# Reading a Helical Binder's Interface, One Step at a Time

Target, a putative NAD(P)H nitroreductase from Bacteroidota: MLFDVIRKRRSVFPAQYNETPIAKEDILKVLEAANWAPSHRKTEPWRFKVMQGETLEKLGLFLSLKYLETDPSPKEFKAKKIIENPKKASAIIAICMQRDPMKSVPEWEEVAAVAMAVQNMWLACTELGVGAYWSSPALVKHMGDFFEMNHEEACLGFFYMGNYDQEIPDAARGSIEDKTVWL

Starting design, a 93-residue minibinder: MSGKDKKDTKDLSSDLLELFLKWLENDMTLSEFLDAANELIDEHAKNKKFTKEEEYFVKRINRLFKRFKKRSKDDDDDDDDDDDDDDDDDFDF

Modelled complex:
């Protein structure tokens, strides 16, 4: 039921993934879920770039080289962590945002629409039993050096996907009553 | 010549990954990695035009070579992307 899926949704990190690949049809279901997100004036600003297989190794190499290029004091262990992390996933979907060319809504509303699309993706993953995690390292601003991006398109992060075997503990949340005022 | 590598020719990024891992395992220095990477780029360029993806990696290696093969202080401020946090945090939204 919907409310159980919402409550059970958790970040499942790349270190927790097994080696079982995610079927293409499941990735398509996850992307379709994103596409049902609402957007003010129907700008539909989400753009997705699916990376799998060899592309994940190339992504790791690119990010590690970019880290070494741009970091003021690069560390060997961090470069190694960066290169190894994408390979742990079965797929990584780059979360990108296309700013409306007409600028018909404020940009924060388009960021919000992308976030709603990604939350739909996460709920779909939870329903499918697929682990997922949204990473937004500072290096994402360089993704135009890795794949083609349109004018005023930006990468907001990476949606990692992987199968996993372990039970994920339920999350704890503070009371919604502490975050709600009835007027 | 190699008669089997028409279909399975390693691309530049795969070859660079192998070199990079040798550096990470202390099998070569960063200076040696950059020399070997440039040599790899030259070898690949002899036989084909680079794809867009390969050009991305060539640009990264050229930038690294400039940054780390300096022997003079005069070349110390050609970094152009130094305004970000080194944040590798794993946010759970």
């Amino acid at each position: 039921m919907l409310f159980d899926v919402i409550r059970k949704r958790r970040s499942v990190f790349p270190a927790q993934y097994n080696e079982t690949p995610i079927a293409k049809e499941d990735i398509l279901k996850v992307l379709e879920a994103a596409n049902w997100a609402p957007s003010h004036r129907k700008t539909e600003p989400w753009r997705f770039k699916v990376m799998q297989g060899e592309t994940l190794e190339k992504l790791g190499l690119f990010l590690s080289l970019k880290y070494l290029e741009t970091d003021p004091s690069p560390k060997e262990f961090k470069a190694k962590k960066i290169i190894e992390n994408p390979k742990k996933a079965s797929a990584i979907i780059a979360i990108c945002m296309q700013r409306d060319p007409m600028k018909s809504v404020p940009e924060w509303e388009e960021v919000a629409a992308v976030a709603m699309a990604v939350q739909n993706m996460w709920l779909a993953c939870t329903e499918l039993g697929v682990g997922a995690y949204w990473s937004s390292p500072a290096l994402v601003k360089h993704m135009g050096d890795f794949f083609e991006m349109n004018h005023e398109e930006a990468c907001l992060g990476f949606f990692y996907m992987g199968n996993y075997d372990q039970e994920i503990p339920d999350a704890a949340r503070g009371s919604i009553e502490d975050k709600t005022v009835w007027l | 010549m190699s008669g089997k590598d028409k279909k399975d020719t390693k691309d530049l990024s795969s070859d660079l990954l192998e070199l990079f891992l040798k550096w990470l395992e202390n099998d070569m220095t960063l200076s040696e990695f950059l020399d070997a990477a440039n040599e790899l780029i030259d070898e690949h360029a002899k036989n084909k035009k680079f794809t867009k993806e390969e050009e991305y990696f060539v640009k990264r290696i050229n930038r690294l070579f400039k940054r780390f093969k300096k022997r003079s202080k005069d070349d110390d401020d050609d970094d152009d992307d130094d305004d970000d946090d080194d944040d590798d945090d794993d946010f759970d939204f």

The site on the target is mostly helical. Leu61, Phe62, Leu65, Leu68 and Ile83 form a greasy surface, edged by charged residues such as Lys58, Glu69 and Lys80. Further off, target Trp122 and Trp134 offer aromatic surface.

The binder lays helices 1 and 3 across the greasy part. From helix 1, Phe20 reaches target Leu61, Ser64, Leu65, Leu68 and Ile83; from helix 3, Phe57 covers target Lys58, Leu61, Phe62 and Leu65. A long, aspartate-rich tail ends in Phe93, which rests on target Trp122 and Trp134.

Structures and binding changes alike come from a structure prediction model's confidence in each interface, not from experiment. The template is the best design so far, and each step is compared with it. At first it is the starting design.

## 1. F20L/R67A/D79L/D81N

What if helix 1 carries F20L, helix 3 carries R67A, and the tail carries D79L/D81N? Predicted binding is far weaker, so the template stays. In the template, Phe20 fills the greasy patch, and the Arg67 side chain hydrogen-bonds to the backbone of target Leu68, Glu69, Asp71 and Pro72. Asp79 and Asp81 have no steady contact. The model finds no reliable placement for the variant, so its new contacts can't be read. Losing an aromatic ring and a charged side chain together probably hurts, but the shares can't be separated.

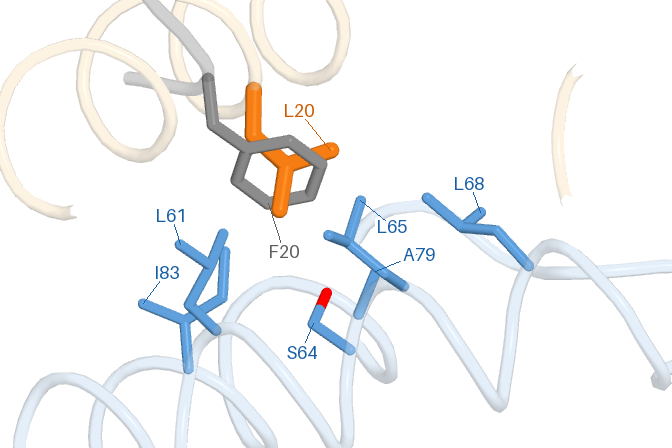
F20L, with the old side chain in gray, the new one in orange and target residues, including Leu61, Leu65 and Ile83, in blue. The close-ups each come from a single predicted structure, whose polar contacts are dashed; only those that persist from model to model count as bonds in the text.

## 2. L17V

Does helix 1 accept L17V, a slightly shorter greasy side chain? The variant is predicted to bind more weakly, and the template is kept. Leu17 lies against target Ile83. With valine the docking becomes uncertain, leaving no contacts to compare. As this is the only mutation, the loss belongs to it; the likely reason is that valine is too small to fill the space.

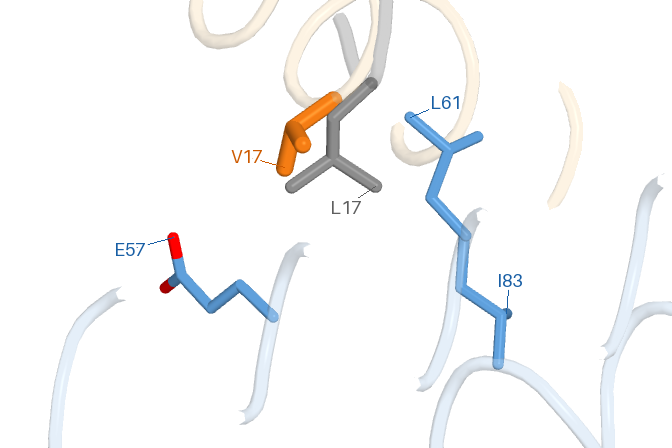
L17V beside target Glu57, Leu61 and Ile83.

## 3. F20I/N26L/D84Y/D87M

How does the template respond to F20I in helix 1, N26L in the loop after it, and D84Y/D87M in the tail? Predicted binding is weaker, and nothing is carried forward. Phe20 is the only one of the four with substantial contacts; Asn26 just grazes target Glu76, and the two aspartates touch nothing steadily. The variant has no trustworthy pose. Isoleucine lacks the aromatic ring, which may matter, though the other three mutations can't be cleared.

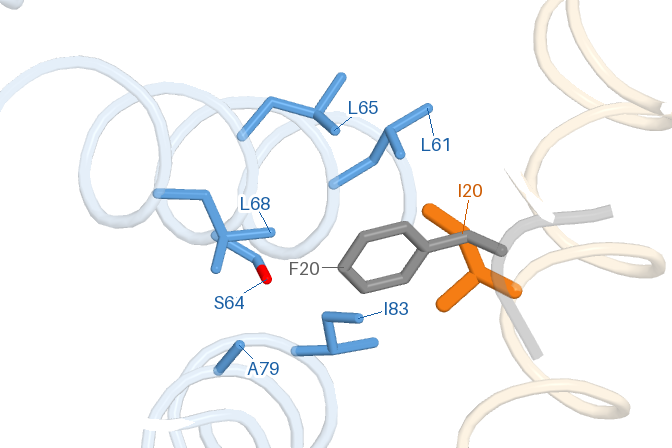
F20I beside target Leu61, Ser64, Leu65, Leu68, Ala79 and Ile83.

## 4. S13N/R63K/D82S/D92Q

Can polar residues be exchanged in helix 1 (S13N), helix 3 (R63K) and the tail (D82S/D92Q)? Together they are predicted to bind more weakly, so the template is unchanged. Ser13 sits against target Lys58, and Arg63 pairs with target Glu69. Asp82 only brushes target Pro72, while Asp92 has no steady partner. Lysine keeps the positive charge at position 63, so charge alone doesn't explain the result. With the variant's pose unresolved, the cause stays open.

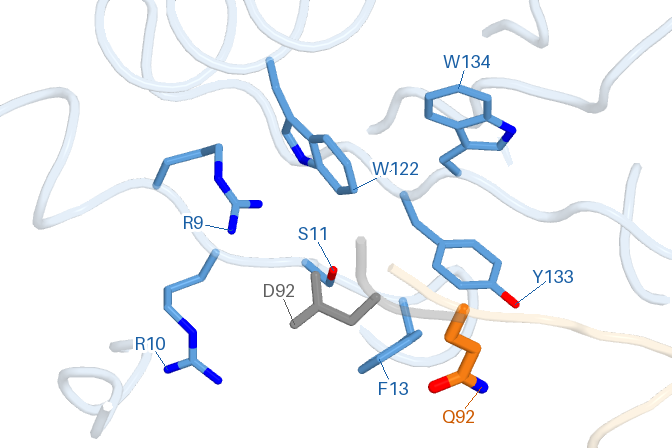
D92Q near target Arg9, Arg10, Ser11, Phe13, Trp122, Tyr133 and Trp134.

## 5. D81S

Does removing one negative charge from the tail with D81S matter? Predicted binding is essentially unchanged, and the template stays. Neither Asp81 nor Ser81 holds a steady target contact, which fits the flat result. A few contacts elsewhere disappear: Phe57 with target Lys58, and Arg60 with target Phe62 and Asp145. The mutated residue doesn't touch these, so they aren't clearly its doing.

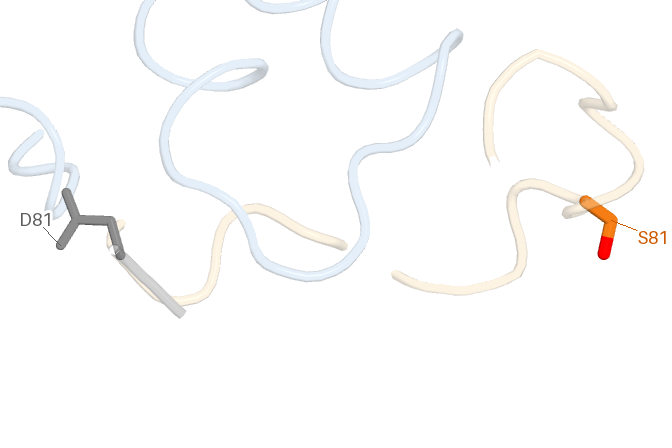
D81S, with the old binder laid onto the new pose; no target residue is close enough to be drawn.

## 6. L17F/F57M/R63H/D92G

What if helix 1 takes L17F, helix 3 takes F57M/R63H, and the tail takes D92G? The set is predicted to bind more weakly and is dropped. In the template, Leu17 meets target Ile83, Phe57 spans target Lys58, Leu61, Phe62 and Leu65, and Arg63 forms a salt bridge with target Glu69. None of these can be traced in the variant, which lacks a dependable pose. Losing the ring at position 57 is one plausible cause among several.

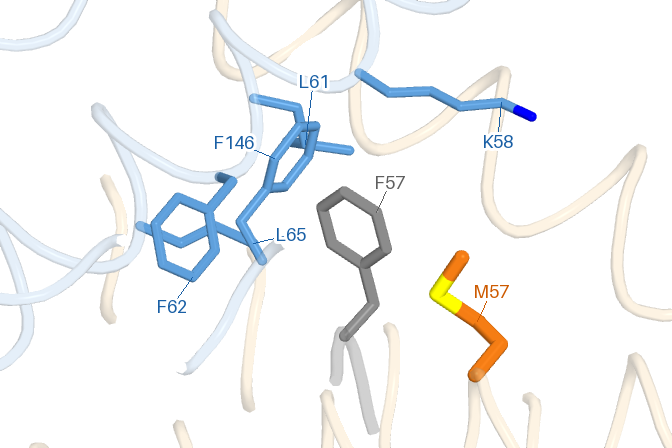
F57M, with the variant laid onto the earlier design's pose, near target Lys58, Leu61, Phe62, Leu65 and Phe146.

## 7. L24V

What does L24V do near the end of helix 1? Predicted binding is stronger, and Val24 joins the template. Both leucine and valine rest on target Lys80. Around the new residue, Trp23 also reaches Lys80 and Asn26 hydrogen-bonds to it; farther away, Ser13 gains a hydrogen bond to target Lys58. The smaller side chain may leave its neighbors more room to approach Lys80.

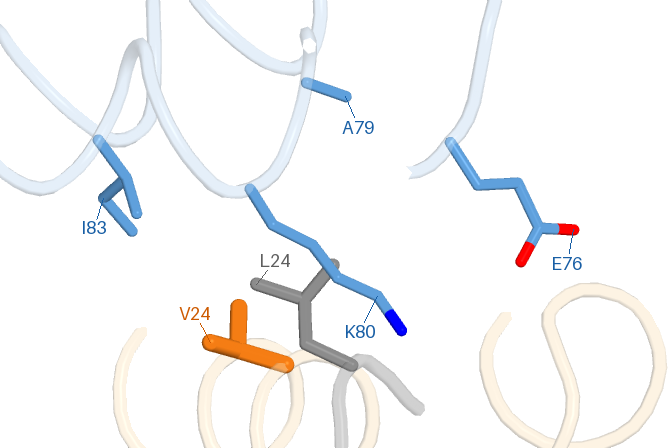
L24V beside target Glu76, Ala79, Lys80 and Ile83.

## 8. L16M/F20M/F33Y/L64M

Will methionine serve in helix 1 (L16M/F20M) and helix 3 (L64M), with F33Y in helix 2? Predicted binding is far weaker, and the template, now with Val24, is retained. Phe20 and Leu64 make broad greasy contacts, Leu64 with target Leu65, Leu68 and Glu69. Phe33 touches target Leu65, and Leu16 scarcely meets Leu61. The variant can't be placed with confidence. Disturbing several greasy contacts at once is a likely problem, but no single mutation can be blamed.

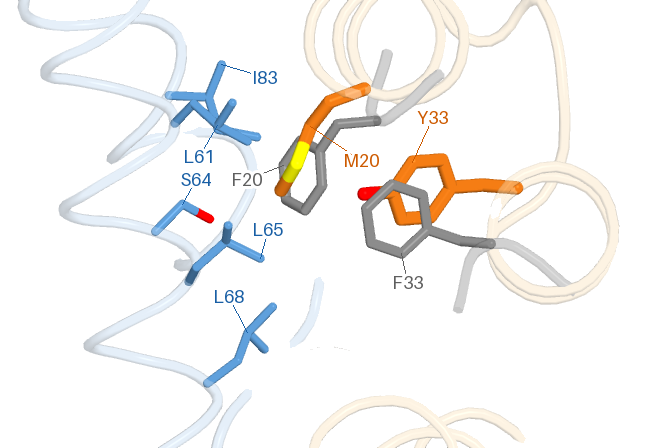
F20M and F33Y near target Leu61, Ser64, Leu65, Leu68 and Ile83.

## 9. F93W

Is a larger aromatic residue useful at the tail's end, as in F93W? Predicted binding holds level, so the template keeps Phe93. Both side chains lie on target Trp122 and Trp134. Trp93 adds a hydrogen bond to target Ser136 and a backbone-to-backbone one with Trp134, while its backbone bonds to target Ser11 instead of Arg9. Asp89, however, loses backbone hydrogen bonds to target Tyr133 and Ser135. These gains and losses may offset each other.

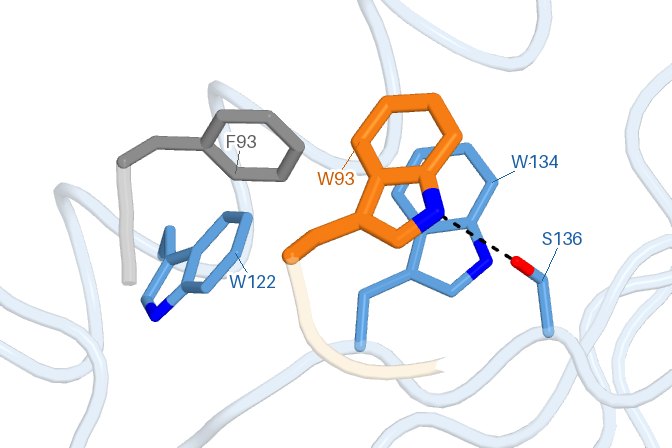
F93W beside target Trp122, Trp134 and Ser136, with the old binder laid onto the new pose.

## 10. S13L/L64W/D84L/F91T

What follows from S13L in helix 1, L64W in helix 3 and D84L/F91T in the tail? The combination is predicted to bind far more weakly, and the template stands. Ser13 hydrogen-bonds to target Lys58, Leu64 packs among target Leu65, Leu68 and Glu69, and Phe91 lies on target Ser136. Asp84 has no steady contact. No confident arrangement emerges for the variant. Leucine can't make the side-chain hydrogen bond open to serine, but that is only one possible factor.

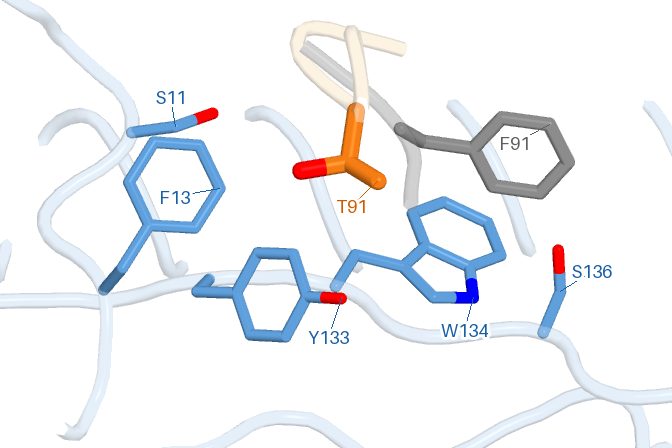
F91T near target Ser11, Phe13, Tyr133, Trp134 and Ser136.

## 11. R60M/D81S/D92S/F93W

How do R60M in helix 3 and D81S/D92S/F93W in the tail behave together? Predicted binding is far stronger, and all four mutations enter the template. Arg60 touches target Phe62 and Leu65 and pairs with Glu69, but lies near the like-charged Lys66. Met60 keeps the packing and drops both charge interactions. Ser92 gives up a salt bridge with target Arg10 for contacts with Phe13 and Tyr133, and Trp93 makes the contacts seen in step 9.

Some salt bridges vanish elsewhere, including Glu53 with target Lys58. D81S and F93W were each neutral alone, in earlier templates, so R60M, D92S or the combination probably matters more. An uncharged side chain may suit the greasy surface near Lys66.

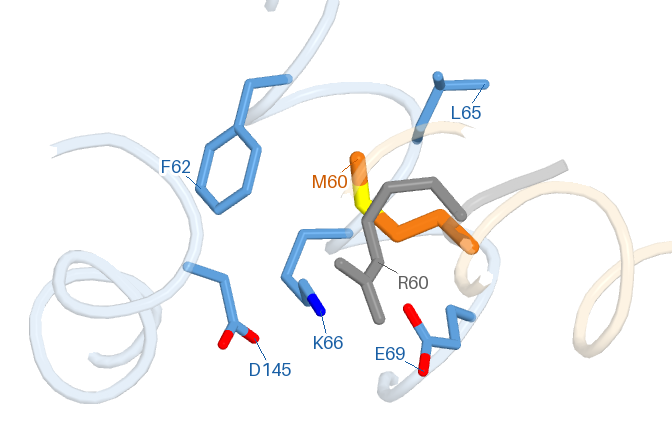
R60M beside target Phe62, Leu65, Lys66, Glu69 and Asp145.

## 12. D87F

Can the tail gain a foothold through D87F? Predicted binding stays about the same, and the template keeps Asp87. The aspartate has no steady contact, and Phe87 only grazes target Lys78. Lys52 regains a salt bridge with target Glu148, without a clear overall benefit. A large ring with so little to rest on probably adds little.

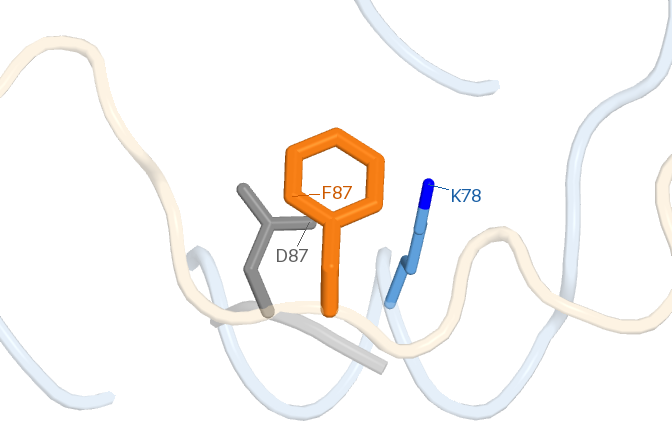
D87F near target Lys78.

## 13. F91Y

Does a hydroxyl group on the tail's aromatic ring help, as in F91Y? There is no real change in predicted binding, and Phe91 remains. Both residues lie against target Ser136 and Pro137 and keep a backbone-to-backbone hydrogen bond with Ser136; a second bond from the binder's backbone is lost. Retaining the aromatic ring may explain why the swap is tolerated.

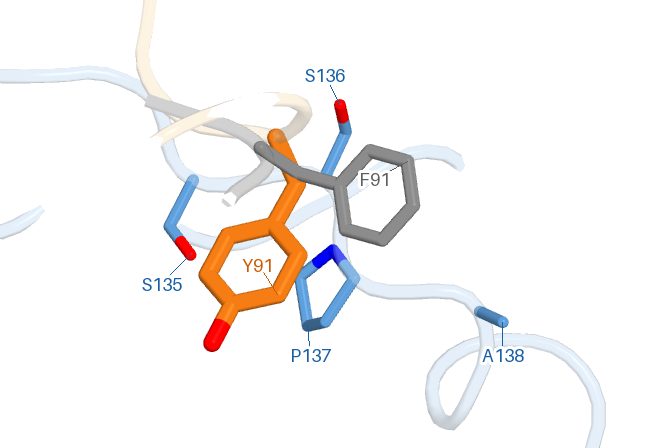
F91Y beside target Ser135, Ser136, Pro137 and Ala138.

## 14. D88Q

What if the tail loses another negative charge through D88Q? Predicted binding is again level, so Asp88 stays in the template. Asp88 makes no steady contact, whereas Gln88 rests on target Phe13. A polar side chain on an aromatic ring may contribute too little to register.

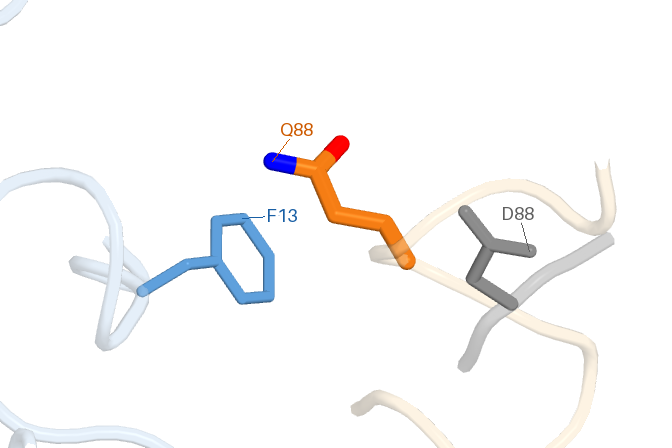
D88Q near target Phe13, with the old binder laid onto the new pose.

## 15. F20M/Y56F/R67M/F68H

Can helix 1 take F20M while helix 3 takes Y56F/R67M/F68H? The variant is predicted to bind more weakly and is set aside. This time its contacts are readable. Met20 keeps target Leu61, Leu65 and Ile83 but loses Ser64 and Leu68. Phe56 still meets target Asp145. Met67 loses Arg67's hydrogen bonds to the target backbone, and His68 loses Phe68's contacts with target Leu68 and Pro74. Methionine can't replace arginine's hydrogen bonding, a likely part of the shared loss.

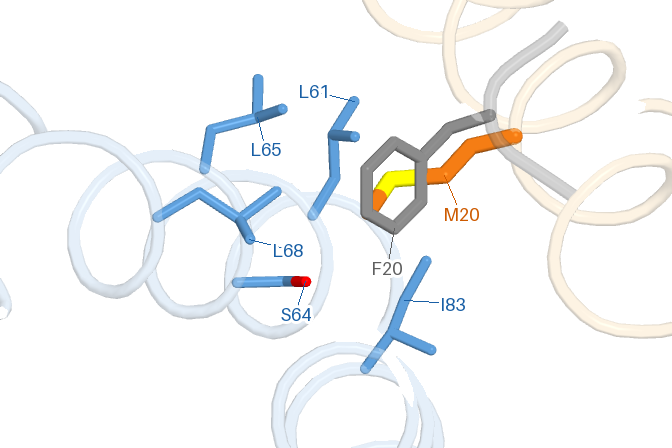
F20M beside target Leu61, Ser64, Leu65, Leu68 and Ile83.

## 16. F20L/F57H/D88A/W93T

What happens with F20L in helix 1, F57H in helix 3 and D88A/W93T in the tail? Predicted binding is far weaker, and the template survives. The binder shifts on the target. Leu20 keeps only Leu61 and Ile83, His57 barely reaches Leu61, and Thr93 loses every steady contact Trp93 had. Position 88 is idle before and after. Shrinking or removing aromatic surface at three contact points probably drives the loss, though their shares are unknown.

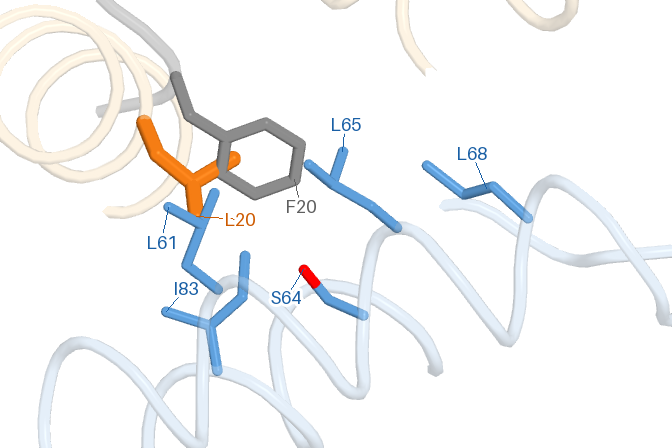
F20L beside target Leu61, Ser64, Leu65, Leu68 and Ile83.

## The final design

The best design overall is the template from step 11, carrying L24V/R60M/D81S/D92S/F93W. Its predicted binding is far stronger than the starting design's.

Final design: MSGKDKKDTKDLSSDLLELFLKWVENDMTLSEFLDAANELIDEHAKNKKFTKEEEYFVKMINRLFKRFKKRSKDDDDDDDSDDDDDDDDDFSW

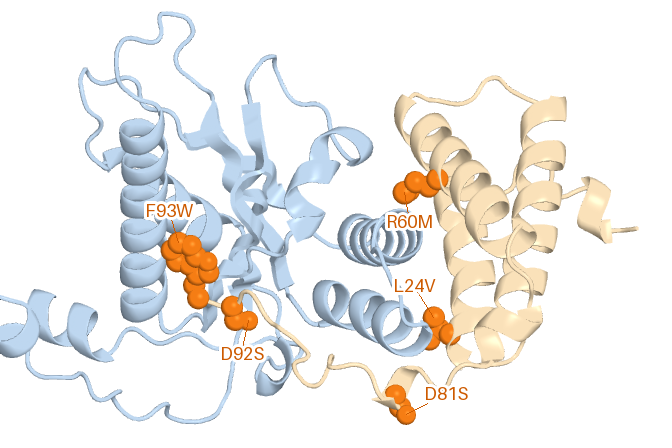
The whole final complex, with the target in pale blue, the binder in pale orange and the side chains that differ from the start as orange spheres.

## What this target wants from a binder

The predictions favor a greasy core with aromatic rings at binder positions 20 and 57, set against target Leu61 and Leu65. Leucine, isoleucine and methionine at 20, and methionine and histidine at 57, appear only in weaker variants, though always alongside other mutations. Position 17 favors leucine: valine alone weakens predicted binding, and phenylalanine fails within a group. Leu64 also looks worth keeping, on grouped evidence.

Near target Lys80, valine at position 24 is the clearest single gain. At position 60, uncharged methionine fits beside target Phe62, Leu65 and Lys66, but its benefit is not isolated from its companions.

Polar contacts matter at the edge. Arg67 reaches the target's backbone and Arg63 pairs with target Glu69; replacements at either appear only in weaker groups.

In the tail, position 93 favors an aromatic residue over target Trp122 and Trp134, with phenylalanine and tryptophan similar when swapped alone. Position 91 accepts phenylalanine or tyrosine. Positions 81, 87 and 88 tolerate the single changes tried, so they offer little leverage.

What to avoid, then, is trimming the greasy core, giving up aromatic contacts, or replacing the arginines that hold the edge.